Student: Which surface of the target does this binder cover?

Tutor: The target is a DUF2487 domain-containing protein from Bacillaceae. The 68-residue minibinder lies across a strand, the loop after it and the following helix, mostly using its own second strand and its helix. All the structures and binding effects we discuss are predictions, not measurements.

Student: Here are the sequences.

Target: MRFRTEDTDTYLQSRDYVDTAIVPLVKVSLTADIKSTIQATEFTTILSEEMERQFRGRVMLFPPFSYNDTESAEAKRERLQIWQTELGDAGFHYIVLLTSDANWKQDEQTLEPLQLVYVPSIALEYIEQKNRKKVMDDQMQQILPLITGLWQKKR

Starting binder: MKYLRLKLRLRYKTNGTEMYFIRRSKSKADILDYARDLVKGILAANPDAEIEYVIEEEEYDEDEEDEN

In silico complex, binder last:
């Protein structure tokens, strides 16, 4: 499911089954290379949509968590803790943070129980349209086990 | 039947993250197009990435895998 009006009735009828949130983490940089930041956001967006499609009955794709160059790692983590509480209260027992920003890997353990899924971005403008689906499918094959592994852990 | 298999490994030096890309095809041109696109797209987004790839022949006698 996605965070949009047409999915609202289905979500409300299925809340017991929709227990996994996907939150894309996207950097906005207006003082650095804007093109590379936009490319990374586009890649993360497409990947997050594909992840939702693979797990449609159990997963809700949320609007991105956006941040800029000046926000400290601690400030970002504090904002994410607020979302962790609200999502948990709503029944999202598994919360996946999907990003192509490598800086999140440095303190990955401080994000627990939020699950970080880091995927290095690919500049899709250099990928011919006929090849983009295959590129994204290859990425999905490598991250699917991370998601299904969350559901197989004892809680 | 013979297939060509691309195995491409991306390694991100700063944190050791690895990603793998696998493409099988009977068409050498299709494999080379895919590899070229991947290398360009990966390096454009990750200039310090290490990329290693191998293209090998595989024999499939009884299985016509779907390739698109």
């Amino acid at each position: 499911m996605r965070f949009r009006t047409e999915d609202t009735d289905t979500y409300l009828q299925s809340r017991d089954y929709v227990d996994t949130a996907i939150v894309p983490l996207v950097k906005v940089s207006l003082t650095a290379d804007i093109k590379s930041t936009i490319q990374a956001t586009e890649f993360t967006t497409i990947l997050s949509e594909e992840m939702e499609r693979q797990f449609r009955g159990r997963v809700m794709l949320f609007p991105p968590f956006s941040y800029n160059d000046t926000e400290s790692a601690e400030a970002k983590r504090e904002r994410l803790q607020i979302w962790q509480t609200e999502l948990g209260d709503a029944g999202f027992h598994y919360i996946v943070l999907l990003t192509s920003d490598a800086n999140w890997k440095q303190d990955e353990q401080t994000l627990e129980p939020l699950q970080l899924v880091y995927v290095p971005s690919i500049a899709l403008e250099y990928i011919e349209q006929k090849n983009r689906k295959k590129v994204m499918d290859d990425q999905m094959q490598q991250i699917l086990p991370l998601i299904t592994g969350l559901w197989q852990k004892k809680r | 039947m013979k297939y060509l298999r691309l195995k491409l490994r991306l390694r991100y030096k700063t944190n050791g993250t690895e990603m793998y890309f696998i493409r099988r095809s009977k068409s050498k041109a299709d494999i080379l197009d895919y590899a070229r696109d991947l290398v360009k797209g990966i390096l454009a987004a990750n200039p310090d990435a290490e990329i290693e790839y191998v293209i090998e022949e595989e024999e499939y006698d009884e299985d016509e895998e779907d390739e698109n």

How do I tell their residues apart?

Tutor: Numbers above 100 belong to the target, and lower ones to the binder unless I say otherwise. Each mutant is made from, and compared with, the best binder so far, our working design.

Student: Take phenylalanine in place of Asn15, leucine in place of Met19 and phenylalanine in place of Tyr20. Asn15, in a loop, grazes Ala102, Lys105 and Tyr118. On the second strand, Met19 rests against Pro120 and Gln142, and Tyr20's backbone hydrogen-bonds to Gln142. Is that a predicted gain, loss or neutral change?

Tutor: A loss, so we stay with the starting binder. Phe15 meets Ala102 and Lys105, and Phe20 meets Pro120 and Gln142, but Leu19 has no lasting contact, and Thr17 and Phe21 lose packing. The strand may sit less snugly.

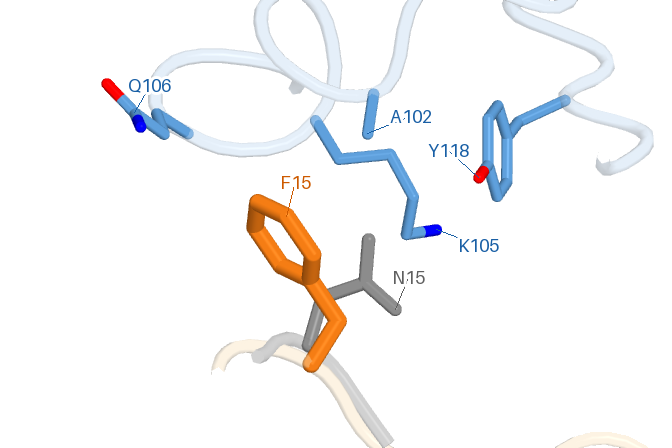
Phenylalanine in place of Asn15, with the old side chain gray, the new one orange, and target residues including Ala102, Lys105 and Tyr118 blue. The close-ups each come from a single predicted structure, whose polar contacts are dashed; the description keeps to bonds found in a majority of the models.

Student: In the helix, consider asparagine in place of both Tyr34 and Arg36, and isoleucine in place of Gly41. Tyr34 lies against Asn131, Lys134 and Val135 and hydrogen-bonds to Asp138. Arg36 forms a salt bridge with Glu128, and Gly41 shares a backbone hydrogen bond with Ala123. Keep, cut or indifferent?

Tutor: Cut; predicted binding is far worse. No reliable bound arrangement emerges. Isoleucine may crowd the close backbone approach that glycine allows, but any of these mutations could be responsible.

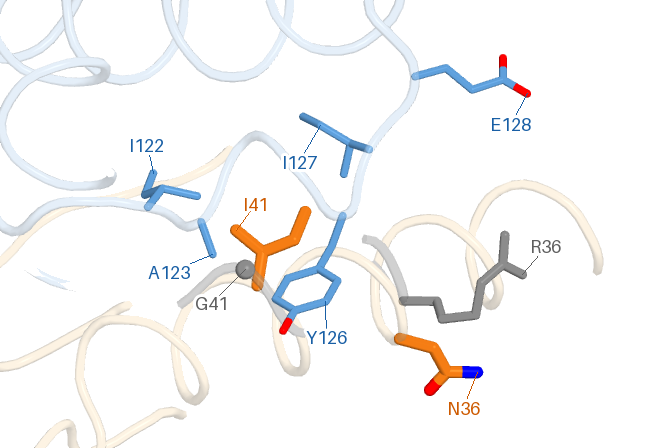
Isoleucine in place of Gly41 and asparagine in place of Arg36, with target Ala123, Tyr126 and Glu128.

Student: Phe21, on the second strand, contacts Ile122, Asp138 and Gln139. With tyrosine in place of Phe21, is the mutant expected to bind less well?

Tutor: No, better, and it becomes the working design. The ring still meets Ile122 and Gln139, and it adds a hydrogen bond to Gln139. The hydroxyl probably suits this partly polar patch.

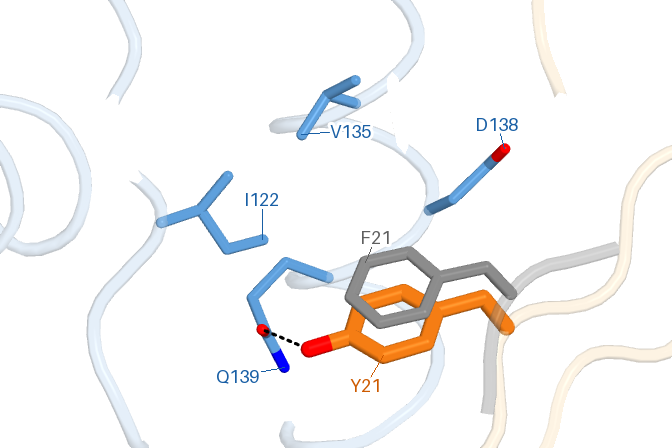
Tyrosine in place of Phe21, with target Ile122, Val135, Asp138 and Gln139.

Student: Now histidine in place of Tyr12, leucine in place of Tyr21 and tyrosine in place of Lys40. Tyr12, on the first strand, brushes Tyr118, Tyr21 has those contacts with Ile122 and Gln139, and Lys40, in the helix, leans on Tyr126. Is predicted binding worse?

Tutor: Yes, worse. His12 reaches Ala102 and hydrogen-bonds to Tyr118, but Tyr40 hardly meets Tyr126. Leu21 touches Asp138 and Gln139 while losing Ile122 and the hydrogen bond. Removing that ring is a plausible cause, though it isn't tested alone.

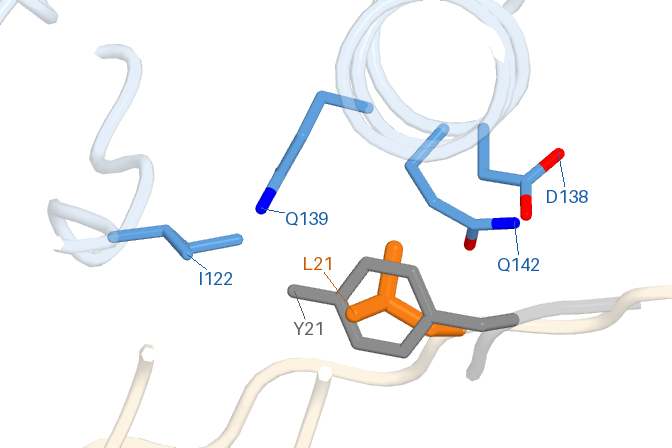
Leucine in place of Tyr21, with target Ile122, Asp138 and Gln139.

Student: Take phenylalanine in place of Tyr20, leucine in place of Asp37 and arginine in place of Ala45. Tyr20 has its backbone bond to Gln142. In the helix, Asp37 touches Ile127 and the like-charged Glu128, hydrogen-bonding to Glu128's backbone and to Asn131, while Ala45 sits against Ile122 and Ala123. Would binding differ?

Tutor: Hardly, by the prediction, so the working design stands. Phe20 keeps the backbone bond, Leu37 only skims the loop, and Arg23 loses its salt bridge with Asp138. Arg45 adds contact with Ser121 and a hydrogen bond to the target's Gln39, so gains and losses may cancel.

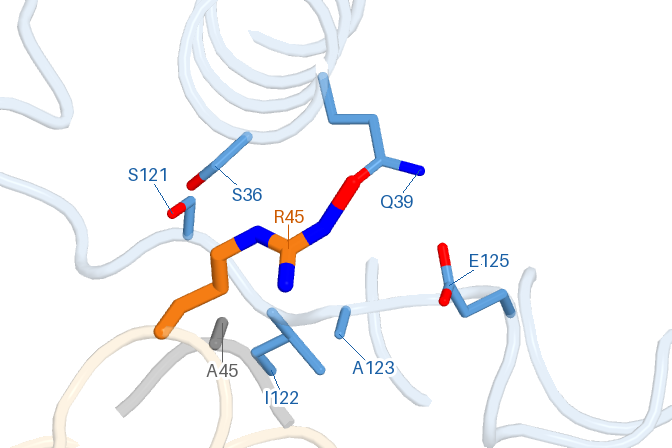
Arginine in place of Ala45, with target Gln39, Ser121, Ile122 and Ala123.

Student: How would you label lysine in place of Met19, serine in place of Arg23 and alanine in place of Asp37? Met19 contacts Pro120 and Gln142, Arg23 on the same strand contacts Lys134 and Asp138, and Asp37 bonds to Glu128 and Asn131.

Tutor: A large predicted loss. Lys19 keeps Pro120 and hydrogen-bonds to Tyr118's backbone, and Ser23 bonds to Lys134. However, Ala37 makes little contact, and the salt bridges from Arg23 to Asp138 and Asp33 to Lys130 vanish. The previous mutant tolerates some of these losses, so a charge at position 19 may contribute.

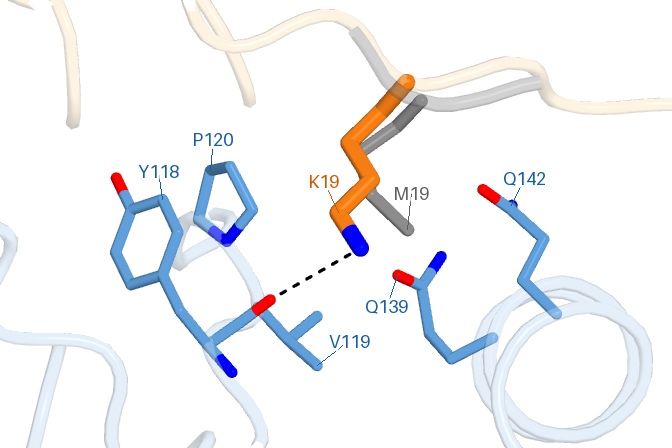
Lysine in place of Met19, with target Tyr118, Pro120 and Gln142.

Student: Give me a call on leucine in place of Tyr20, arginine in place of Tyr34 and glycine in place of Ala45. Tyr20 bonds to Gln142, Tyr34 covers the target helix around Val135, and Ala45 meets Ile122 and Ala123.

Tutor: Cut; modelled binding worsens greatly, and the binder cannot be placed with confidence. That happens in both mutants lacking Tyr34, which suggests its ring matters, although glycine could also loosen the binder's helix.

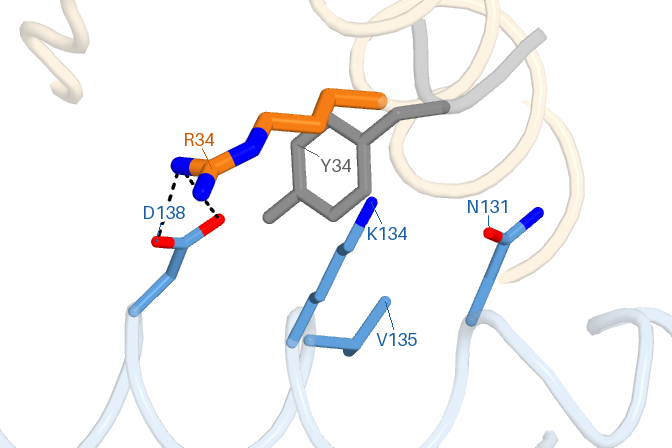
Arginine in place of Tyr34, with target Asn131, Lys134, Val135 and Asp138.

Student: Asn46, just past the helix, hydrogen-bonds to Ser121's backbone. Does the mutant with histidine in place of Asn46 bind less well?

Tutor: No, it is predicted to bind about as well, and Asn46 stays. Histidine preserves that bond, adds another to Ser121 and touches Pro120, while Ala45 loses Ala123. The added contacts apparently bring little net benefit.

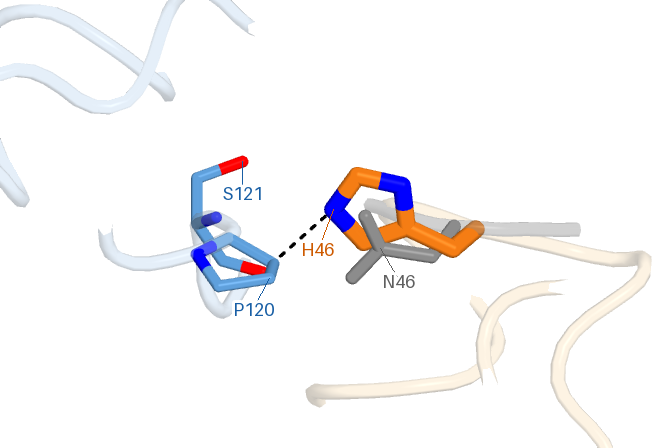
Histidine in place of Asn46, with target Pro120 and Ser121.

Student: Consider valine in place of Ile22, threonine in place of Asp33 and asparagine in place of Asp37. Ile22, on the second strand, grazes Asp138. Both aspartates sit near Glu128 and bond to Asn131, and Asp33 pairs with Lys130. Is this mutant worse?

Tutor: No, computed binding is comparable, so nothing carries forward. Val22's backbone hydrogen-bonds to Lys134 and Asp138, but Thr33 and Asn37 scarcely reach the target, and Arg23 loses its salt bridge. Less repulsion from Glu128 may offset the lost bonds.

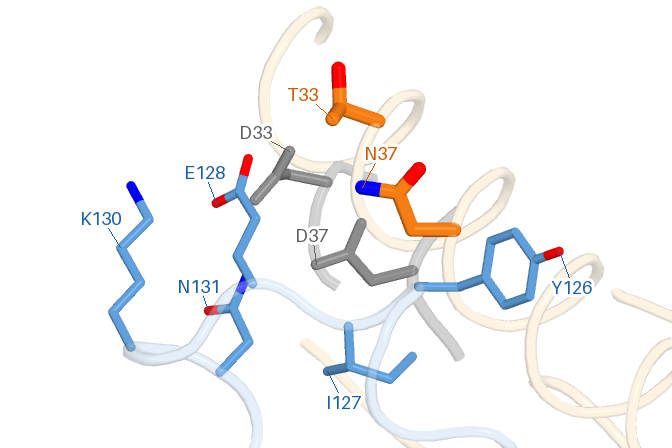
Asparagine in place of Asp37 and threonine in place of Asp33, with target Glu128, Lys130 and Asn131.

Student: Would tryptophan in place of Tyr21, glutamate in place of Asp33 and glutamine in place of Asp37 change binding? Tyr21 meets Ile122 and Gln139, and the aspartates face Glu128 and Asn131 as before.

Tutor: Yes, it is predicted to bind more strongly, and this becomes the working design. Trp21 spans Ile122, Val135, Asp138 and Gln139 and hydrogen-bonds to Val135's backbone. Gln37 bonds to Asn131 and to Glu128's backbone and side chain. Glu33 has no stable contact, and Arg23 loses its salt bridge. The broader ring and the long, uncharged amide may both help, but their shares can't be separated.

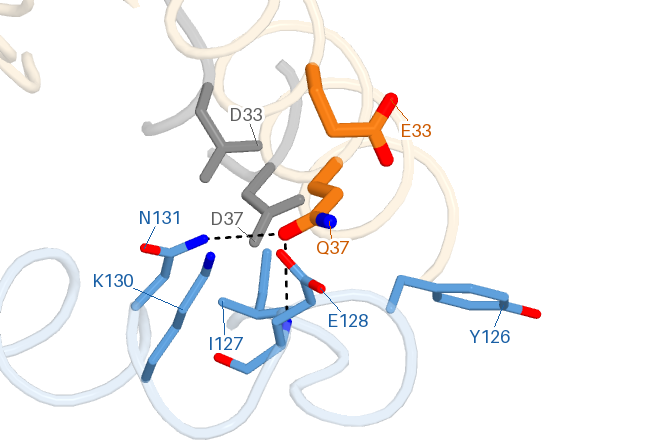
Glutamine in place of Asp37 and glutamate in place of Asp33, with target Glu128, Lys130 and Asn131.

Student: Glu18, on the second strand, only brushes Gln142. Is lysine in place of Glu18 a gain, a loss or neutral?

Tutor: Neutral in the prediction, so Glu18 stays. Lysine finds no lasting partner, which probably explains why reversing the charge matters so little.

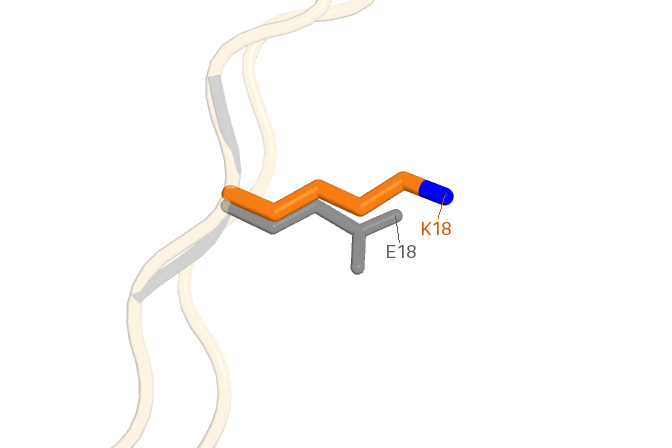
Lysine in place of Glu18, with no target residue near enough to show.

Student: Take histidine in place of Asn15, methionine in place of Tyr20 and tyrosine in place of Leu38. Asn15 now touches Lys105, Tyr20 both touches and bonds to Gln142, and Leu38, in the helix, rests on Val135. Keep or cut?

Tutor: Cut; expected binding falls sharply. His15 meets Ala102 and Tyr118, and Met20 keeps the backbone bond. Tyr38 reaches Ile122, Val135 and Gln139, hydrogen-bonding to the last, while Trp21 loses Ile122. The two rings may be competing for space.

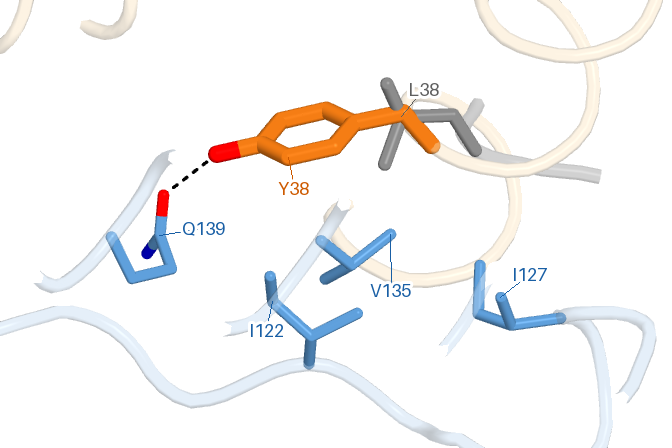
Tyrosine in place of Leu38, with target Ile122, Val135 and Gln139.

Student: What about phenylalanine in place of Leu10, arginine in place of Glu18 and threonine in place of Ile42? Leu10, on the first strand, contacts Pro120. Glu18 skims Gln142, and Ile42, in the helix, skims Ile122. Does this bind less well?

Tutor: Yes, less well in the prediction, so it is dropped. Phe10 and Arg18 make no lasting contact, Thr42 still skims Ile122, and Trp21 loses its hydrogen bond. The contacts don't single out a cause, though polar threonine might disturb the binder's own packing.

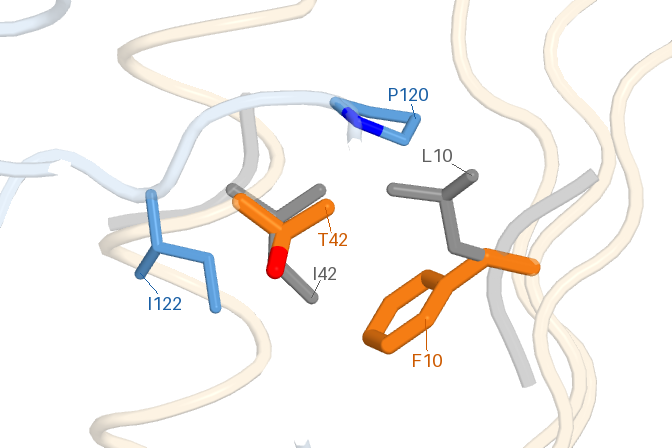
Phenylalanine in place of Leu10 and threonine in place of Ile42, with target Pro120 and Ile122.

Student: Now asparagine in place of Ile22, tryptophan in place of Leu38 and serine in place of Asn46. Ile22's backbone bonds to Lys134 and Asp138, Leu38 meets Val135, and Asn46 bonds to Ser121. Is predicted binding worse?

Tutor: Yes, much worse. Trp38 touches Ile122 and Val135, but Asn22 and Ser46 lose those bonds, and Thr17, Met19 and Tyr20 lose packing. A bulky ring at 38 may again displace the strand, though both such mutants carry other mutations.

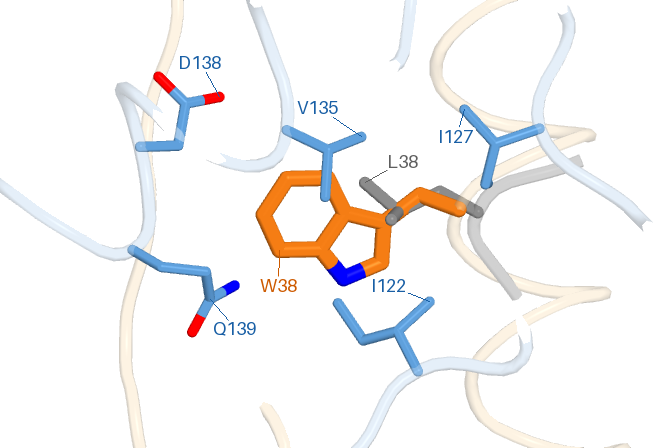
Tryptophan in place of Leu38, with target Ile122, Val135 and Gln139.

Student: Lys40 lies against Tyr126. Would alanine in place of Lys40 make a difference?

Tutor: Essentially none to modelled binding, and Lys40 stays. Alanine still touches Tyr126, suggesting that the long, charged side chain is dispensable.

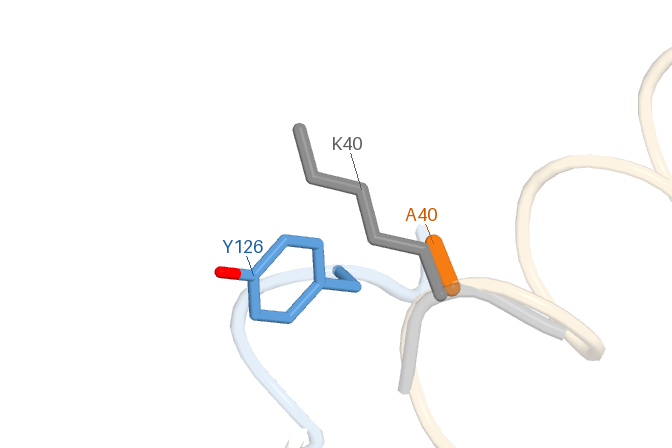
Alanine in place of Lys40, with target Tyr126.

Student: Label serine in place of Leu10, valine in place of Ala44 and phenylalanine in place of Ala45. Leu10 contacts Pro120, and at the helix's end Ala44 meets Tyr126 while Ala45 meets Ser121 and Ile122.

Tutor: Neutral for predicted binding, so none is adopted. Val44 adds Ala123, and Phe45 extends to Ala123 and the target's Ser36 and Gln39. Ser10 leaves Pro120, but Tyr12 now touches it, perhaps compensating. This end of the helix seems to have room for larger residues.

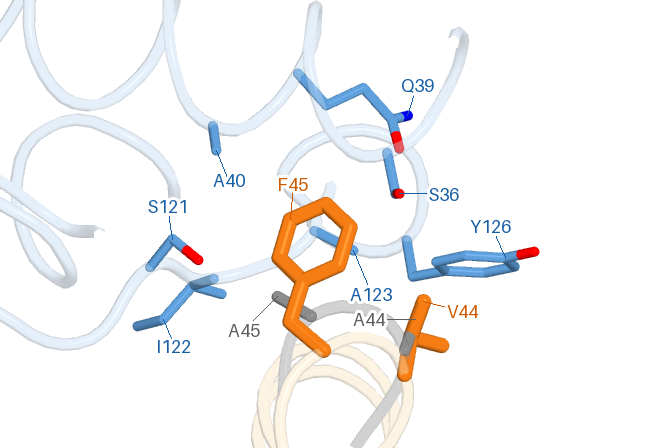
Phenylalanine in place of Ala45 and valine in place of Ala44, with target Ser36, Gln39, Ala123 and Tyr126.

Student: Which design comes out best overall?

Tutor: The one with tryptophan in place of Phe21, glutamate in place of Asp33 and glutamine in place of Asp37. It is predicted to bind better than the start, with a confidently modelled interface.

Its sequence is: MKYLRLKLRLRYKTNGTEMYWIRRSKSKADILEYARQLVKGILAANPDAEIEYVIEEEEYDEDEEDEN

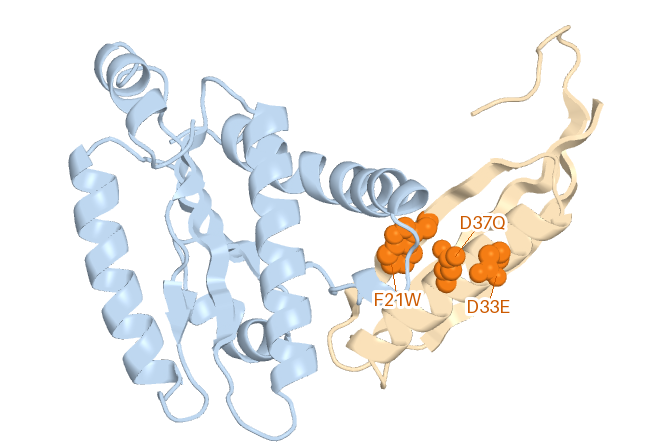
The final complex, with the target pale blue, the binder pale orange and side chains that differ from the start as orange spheres.

Student: So what does this target want from a binder?

Tutor: The predictions favor an aromatic residue that can donate a hydrogen bond at binder position 21, against the target's Ile122 and Gln139. Tyrosine shows this alone, whereas tryptophan succeeds alongside other mutations, including a neutral glutamine at 37 that bonds to Glu128 and Asn131.

They also favor keeping Met19 against Gln142, Tyr34 and Leu38 on Val135, Gly41 close to Ala123, and the strand's backbone bonds to the target helix. Positions 18, 40 and 44 to 46 tolerate certain substitutions without a predicted gain. The changes to avoid are large rings at 38, bulk at 41, leucine at 21, leucine or lysine at 19, and removal of Tyr34, though each of those warnings is inferred from mutants carrying several mutations.